The binder covered a mostly helical patch on a Bradyrhizobium response regulator. One helix presented leucine, methionine and several aspartates, and beside it a loop ran into a second helix through a stretch rich in proline and alanine.

Target sequence: MQGTGVTILVVEDEQLIRDMVADALSDGGFEAEVAVSGEDAVSLLQGNQTKYRALVTDINLFGKLDGWQVGHRARELNPDISVIYMTGAAADQWPAHGVPNSILLTKPFAPAQIVTAVAQLLNTGTPPAQS

Starting nanobody (VHH): EVQLVESGGGVVQPGGSLRLSCAASGFTFGLYWMYWYRQAAGIERELIASINRRGKPYYVDSVKGRFTISRDNSENTMYLQMNSLRAEDTGLYYCATDRTENGPPFLVWGQGTLVTVSS

Computed backbone of the complex, before any changes:
């Protein structure tokens, strides 16, 4: 049980992807917390601005906020948060709408790609050991 | 070399059933998540079901209750039992797994098996 591990916020309105990504992150040693909408995600981020080390968000979300807006809001609340976007047809929008130093995963992708992307962003400033 | 070979596709009436198989070789099958993707004409491949190393299944809402994913690690084979098929289930069905070889993980795909649901 990893109640004190690194926590990742996952924003996804489709239950399969939400459950699968959460289980994959847990297998990777992370704690996942899920939000079913952009509004819920922003509420969670506002409630504890430093709890989440990374945000994984789908772009197309039900409700008023899309994943681009969630990513920007997350960086406003926590400039150090790592951001990973999941998208199908909106990949060409990423240069204009994605936050700096984010990762875009285009569908189709494997859940293991999300785990590796999180690990990469959390360790991007740590180069491999030199000998 | 990793190889994934799908079979079991065909033409079926609405409401019918098909069982797809994915024969895997070239890796330790039981250590990897396995996936079924579907590609309708003019649309990107979409994940429809997956099964983790321990046999836990995951489904998108549109197939939940109609499709059953399973795996037989002794036969290195994954299955998709498709019941109550609908016209919108028509497409190429791919099995996939994620692999890590000296870098970020990537999907390895089979060739696909065609499912056509038509009156």
């Amino acid at each position: 049980m990893q109640g004190t591990g690194v926590t990742i916020l996952v924003v996804e309105d489709e239950q399969l992807i939400r459950d699968m990504v959460a289980d994959a992150l847990s297998d990777g040693g992370f704690e996942a917390e899920v939000a079913v909408s952009g509004e819920d995600a922003v509420s969670l981020l506002q409630g504890n601005q430093t709890k989440y080390r990374a945000l994984v968000t789908d772009i197309n979300l039900f409700g008023k906020l899309d994943g681009w807006q969630v990513g920007h809001r997350a960086r406003e609340l926590n400039p150090d948060i790592s951001v990973i976007y999941m998208t199908g047809a909106a990949a060409d929008q990423w240069p204009a709408h994605g936050v700096p130093n984010s990762i875009l995963l285009t569908k189709p992708f494997a859940p293991a790609q999300i785990v590796t992307a999180v690990a990469q962003l959390l360790n991007t400033g740590t180069p491999p050991a030199q000998s | 070399e990793v190889q994934l070979v799908e079979s079991g596709g065909g033409v079926v009436q609405p409401g019918g059933s098909l069982r797809l198989s994915c024969a895997a070789s070239g890796f330790t099958f039981g250590l990897y998540w396995m996936y079924w993707y579907r590609q309708a004409a003019g649309i990107e491949r979409e994940l429809i079901a997956s099964i983790n190393r321990r046999g836990k299944p995951y489904y998108v809402d549109s197939v939940k209750g109609r499709f059953t994913i399973s795996r037989d690690n002794s036969e290195n084979t994954m299955y998709l039992q498709m019941n109550s098929l609908r016209a919108e289930d028509t497409g190429l069905y791919y099995c996939a797994t994620d692999r890590t070889e000296n870098g970020p993980p990537f999907l390895v795909w089979g060739q696909g098996t065609l499912v056509t649901v038509s009156s």

Numbering is sequential along each chain. All structures and outcomes here were computed, and binding was never measured. Each variant was compared with the parent sequence, meaning the best design up to that point.

The first variant changed R to Y at position 53 in CDR2, where the arginine formed a salt bridge with target D27. It ranked about the same, and the parent sequence was kept. The tyrosine only grazed D27, so this bridge seemed dispensable, perhaps because binder R54 paired with the same aspartate.

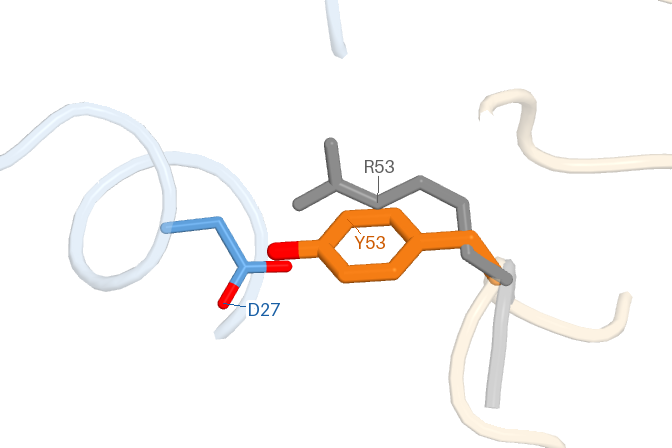
R to Y at position 53 near target D27, with the old side chain gray, the new one orange and target residues blue. Here and below, any dashes link polar atoms that lie close in one sampled model; some don't hold up in repeat predictions, and the text doesn't count them.

Next came Y to L at position 58 in CDR2 and P to M at position 105 in CDR3. The tyrosine lay against target L16, D19, M20 and D23, hydrogen bonding to D23, while the proline rested on target A112, Q113 and T116. This pair ranked worse. The model could not place the binder reliably, leaving no contacts to show which substitution was responsible.

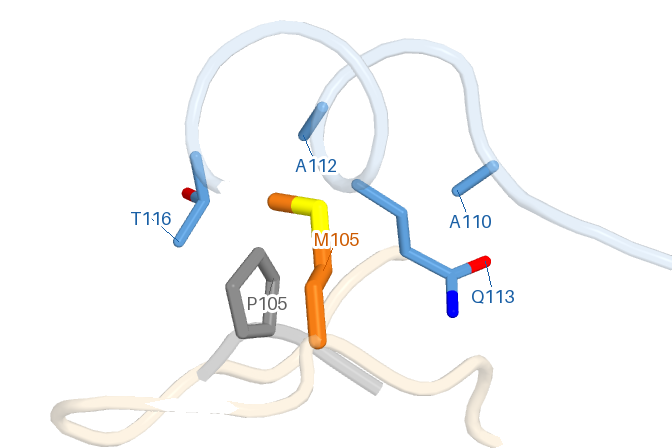
P to M at position 105, overlaid on the earlier pose beside target A110, A112, Q113 and T116.

Y to L at position 58 was then paired with R to G at position 99, a CDR3 residue with no persistent target contact. By the model, this variant was more likely to bind, and it became the parent sequence. L58 sat against target D19 and M20 without the hydrogen bond. Binder Y35 gained target M20, and binder D98 lost target A112. A smaller side chain may have fitted the helix better, or glycine may have relaxed CDR3.

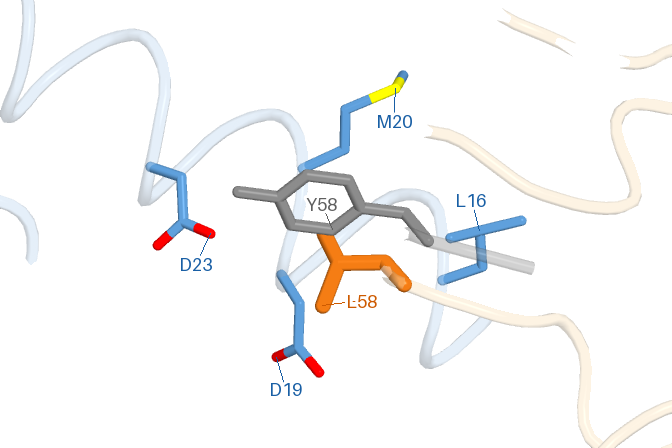
Y to L at position 58, with target L16, D19, M20 and D23.

A single substitution followed, T to Y at position 100, where the CDR3 threonine had no lasting contact with the target. It was computed to be unfavorable. The tyrosine found no partner either, so the contacts did not explain the decline.

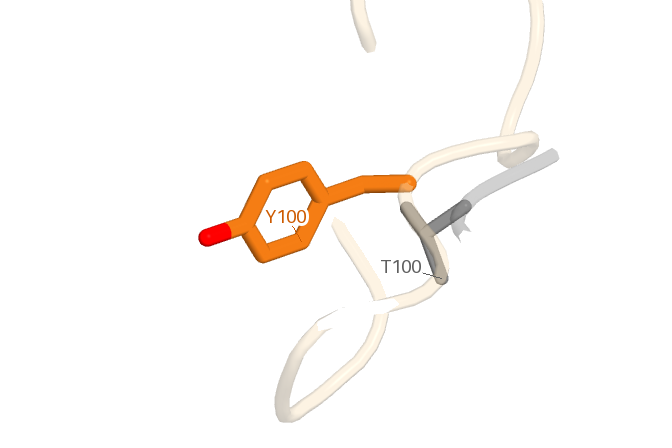
T to Y at position 100, with no target residue near enough to draw.

Another variant combined R to S at position 53, L to Y at position 58 and P to E at position 105. The old residues had respectively paired with target D27, touched D19 and M20, and touched A112 and Q113. It ranked far worse, with no dependable binding geometry. Putting a charge in place of a closely packed proline was a plausible cause, though the other substitutions could have contributed.

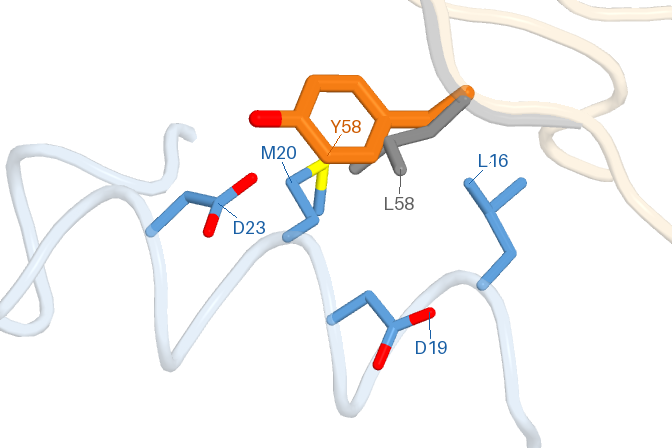
L to Y at position 58, overlaid on the earlier pose with target L16, D19, M20 and D23.

Y to F at position 35 in CDR1 came with K to L at position 56 and L to I at position 58 in CDR2. Y35 had touched target M20 and P111, K56 had a salt bridge to target D23, and L58 met target D19 and M20. Together the substitutions were predicted to destabilize the complex. F35 kept the same partners and I58 touched target L16 and D19, but L56 had no regular partner. Removing the positive charge facing an acidic helix may have been part of the cost.

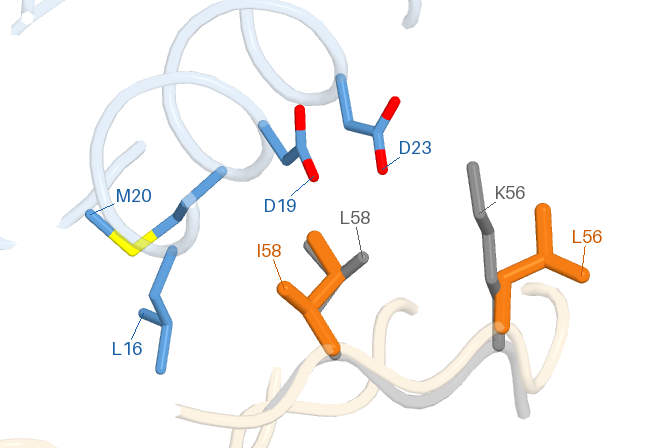
L to I at position 58 and K to L at position 56, with target L16, D19, M20 and D23.

Within CDR3, G to Y at position 99 was tried with P to D at position 105. The glycine had no regular partner, whereas the proline lay on target A112 and Q113. The model judged this variant far less likely to bind and gave it no clear placement. Again an acid had replaced the proline, although a bulky ring in place of glycine might also have distorted the loop.

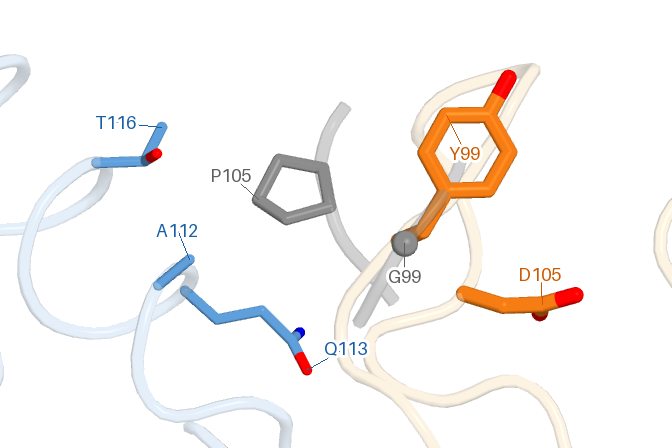
P to D at position 105 and G to Y at position 99, overlaid on the earlier pose near target A112, Q113 and T116.

P to L at position 104 altered the neighboring CDR3 proline, which had no stable target contact. This substitution was computed to be strongly unfavorable, and no reliable complex emerged. Since proline restricts the backbone, it may have supported the loop's shape in this parent sequence.

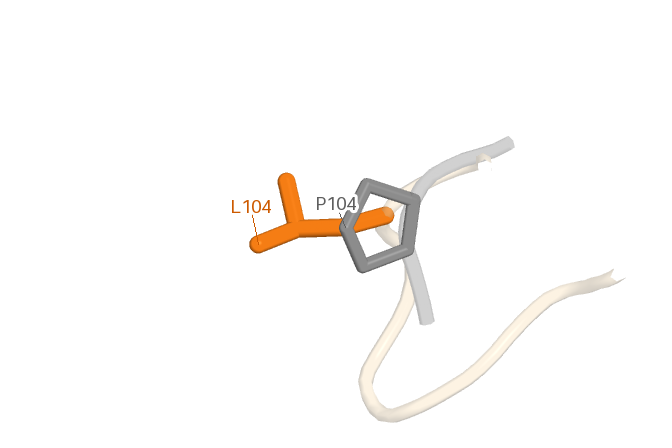
P to L at position 104, with no target residue close enough to show.

L to Y at position 58 was then combined with E to I at position 101 in CDR3. The leucine had touched target D19 and M20, while the glutamate lacked a lasting partner. The variant ranked worse. Y58 met target M20 and regained its hydrogen bond to D23, I101 made no consistent contact, and among other shifts binder R53 lost its salt bridge. The larger ring may have nudged CDR2 out of place, though its effect was not isolated.

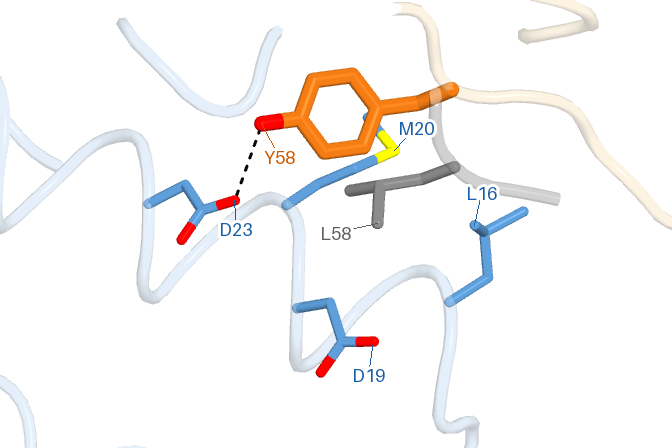
L to Y at position 58, beside target L16, D19, M20 and D23.

The next variant joined S to L at position 50 in CDR2 with T to Y at position 100 and P to L at position 104. The serine only brushed target L16 and M20, and the other two had no consistent contacts. The combination ranked better and became the parent sequence. L50 packed against target M20, Y100 grazed target A112, and L104 had no steady partner. Binder W33 and Y35 lost their M20 contacts. Both CDR3 substitutions had been unfavorable alone, so the likeliest source of the gain was leucine reaching a hydrophobic surface that serine covered poorly.

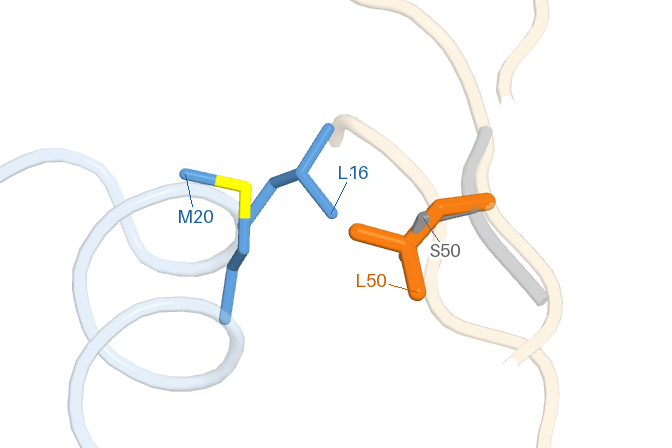
S to L at position 50, with target L16 and M20.

Y to S at position 32 replaced a CDR1 tyrosine that made no sustained contact with the target. It was predicted to stabilize the complex and was carried forward. The serine did not engage the target either, so the contacts offered no explanation.

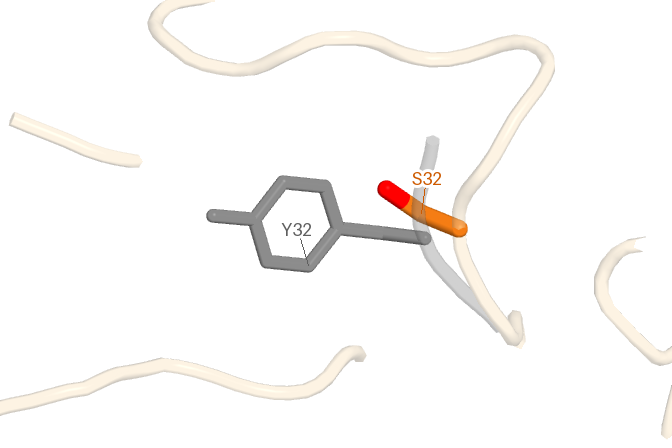
Y to S at position 32, with no target residue within drawing range.

L to S at position 50 then restored the original residue where leucine now lay against target L16 and M20. The model found this much less likely to bind. Serine only skimmed those residues, and binder W33 lost target P111, although binder Y35 regained target M20. This single substitution isolated the value of L50, which probably came from burying the two nonpolar side chains.

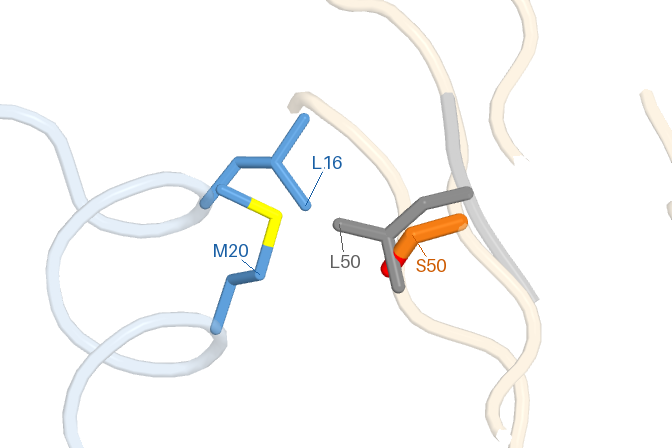
L to S at position 50, beside target L16 and M20.

R to N at position 53 was tested with P to A at position 105 and L to A at position 107. R53 had paired with target D27, P105 had covered target A112, Q113 and T116, and L107, also in CDR3, had lain along target P108, F109 and A110. The set was computed to be highly unfavorable, and the binder's placement became uncertain. Shrinking both CDR3 side chains may have removed too much packing, though no one substitution could be blamed.

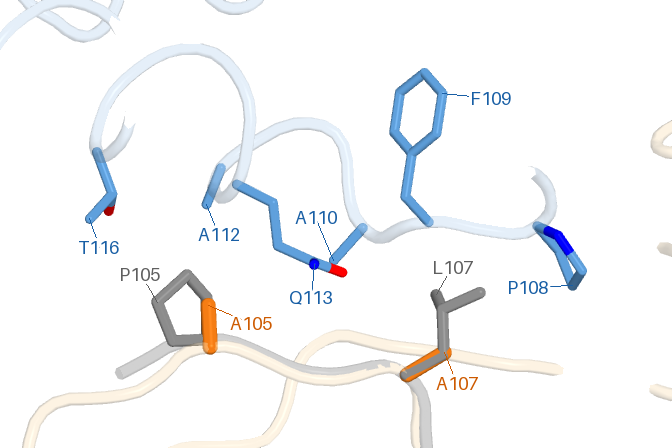
P to A at position 105 and L to A at position 107, overlaid on the earlier pose with target P108, F109, A110, A112, Q113 and T116.

A further variant carried Y to R at position 35, L to I at position 58 and D to T at position 98. Y35 had rested on target P111 and L58 on target L16 and D19, while D98 in CDR3 lightly touched target A110, P111 and A112. It ranked far worse and yielded no trustworthy structure. One possible cause was the charged arginine beside a nonpolar proline.

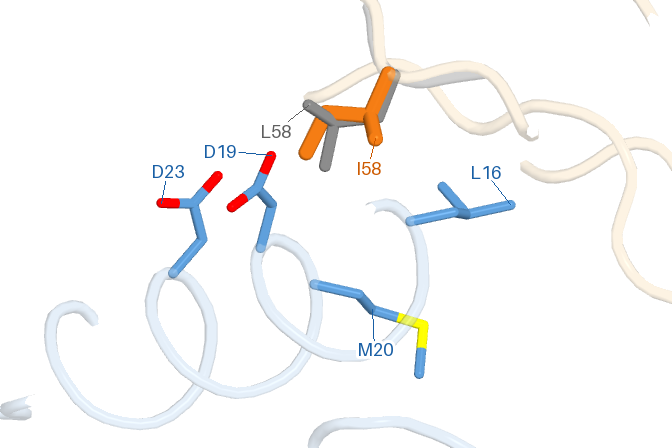
L to I at position 58, overlaid on the earlier pose near target L16, D19, M20 and D23.

Y to W at position 35 came with Y to V at position 59 in CDR2 and F to I at position 106 in CDR3. Y35 had touched target P111, Y59 had a backbone hydrogen bond to target Q15, and F106 had grazed target A110 and Q113. These were predicted to destabilize the complex greatly. W35 reached target M20 and P111, but V59 lost the hydrogen bond and only brushed target L16, and I106 just reached target A110. Binder K56 also lost its salt bridge, suggesting that the bulkier tryptophan or the branched valine had displaced CDR2.

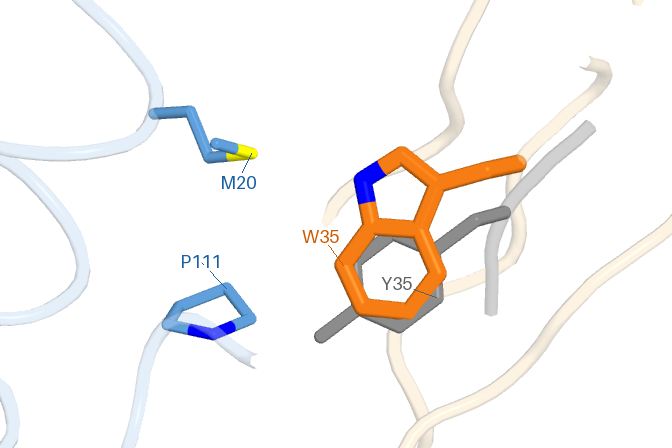
Y to W at position 35, with target M20 and P111.

The best design overall was the one produced by Y to S at position 32, which also carried L50, L58, G99, Y100 and L104. It ranked far better than the start and had a confidently predicted interface.

Final sequence: EVQLVESGGGVVQPGGSLRLSCAASGFTFGLSWMYWYRQAAGIERELIALINRRGKPLYVDSVKGRFTISRDNSENTMYLQMNSLRAEDTGLYYCATDGYENGLPFLVWGQGTLVTVSS

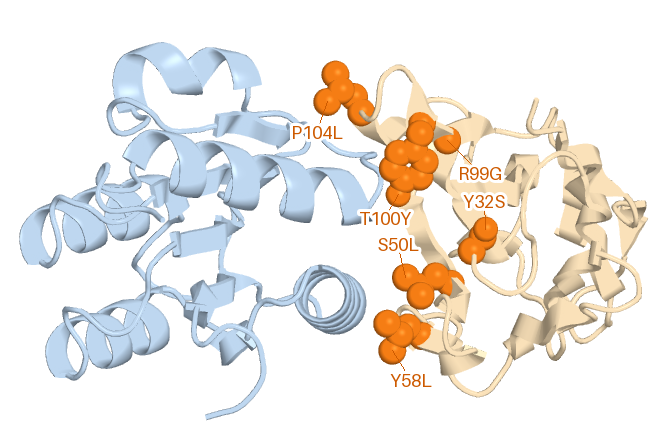
The final complex, with the target pale blue, the binder pale orange and side chains that differ from the start as orange spheres.

The predictions favored nonpolar cover for target L16 and M20, supplied by binder L47, L50 and L58, with the clearest evidence for leucine over serine at position 50. Target D23 and D27 were met by positive charges at binder positions 53, 54 and 56, although position 53 tolerated tyrosine. Across target P108 to T116, the modelled interface used aromatic W33, Y35, Y37 and W109 together with P105 and L107. Variants that replaced Y35, K56, P105 or L107 all ranked lower, always alongside other substitutions, so the predictions favored keeping those residues and avoiding charges at positions 35 and 105.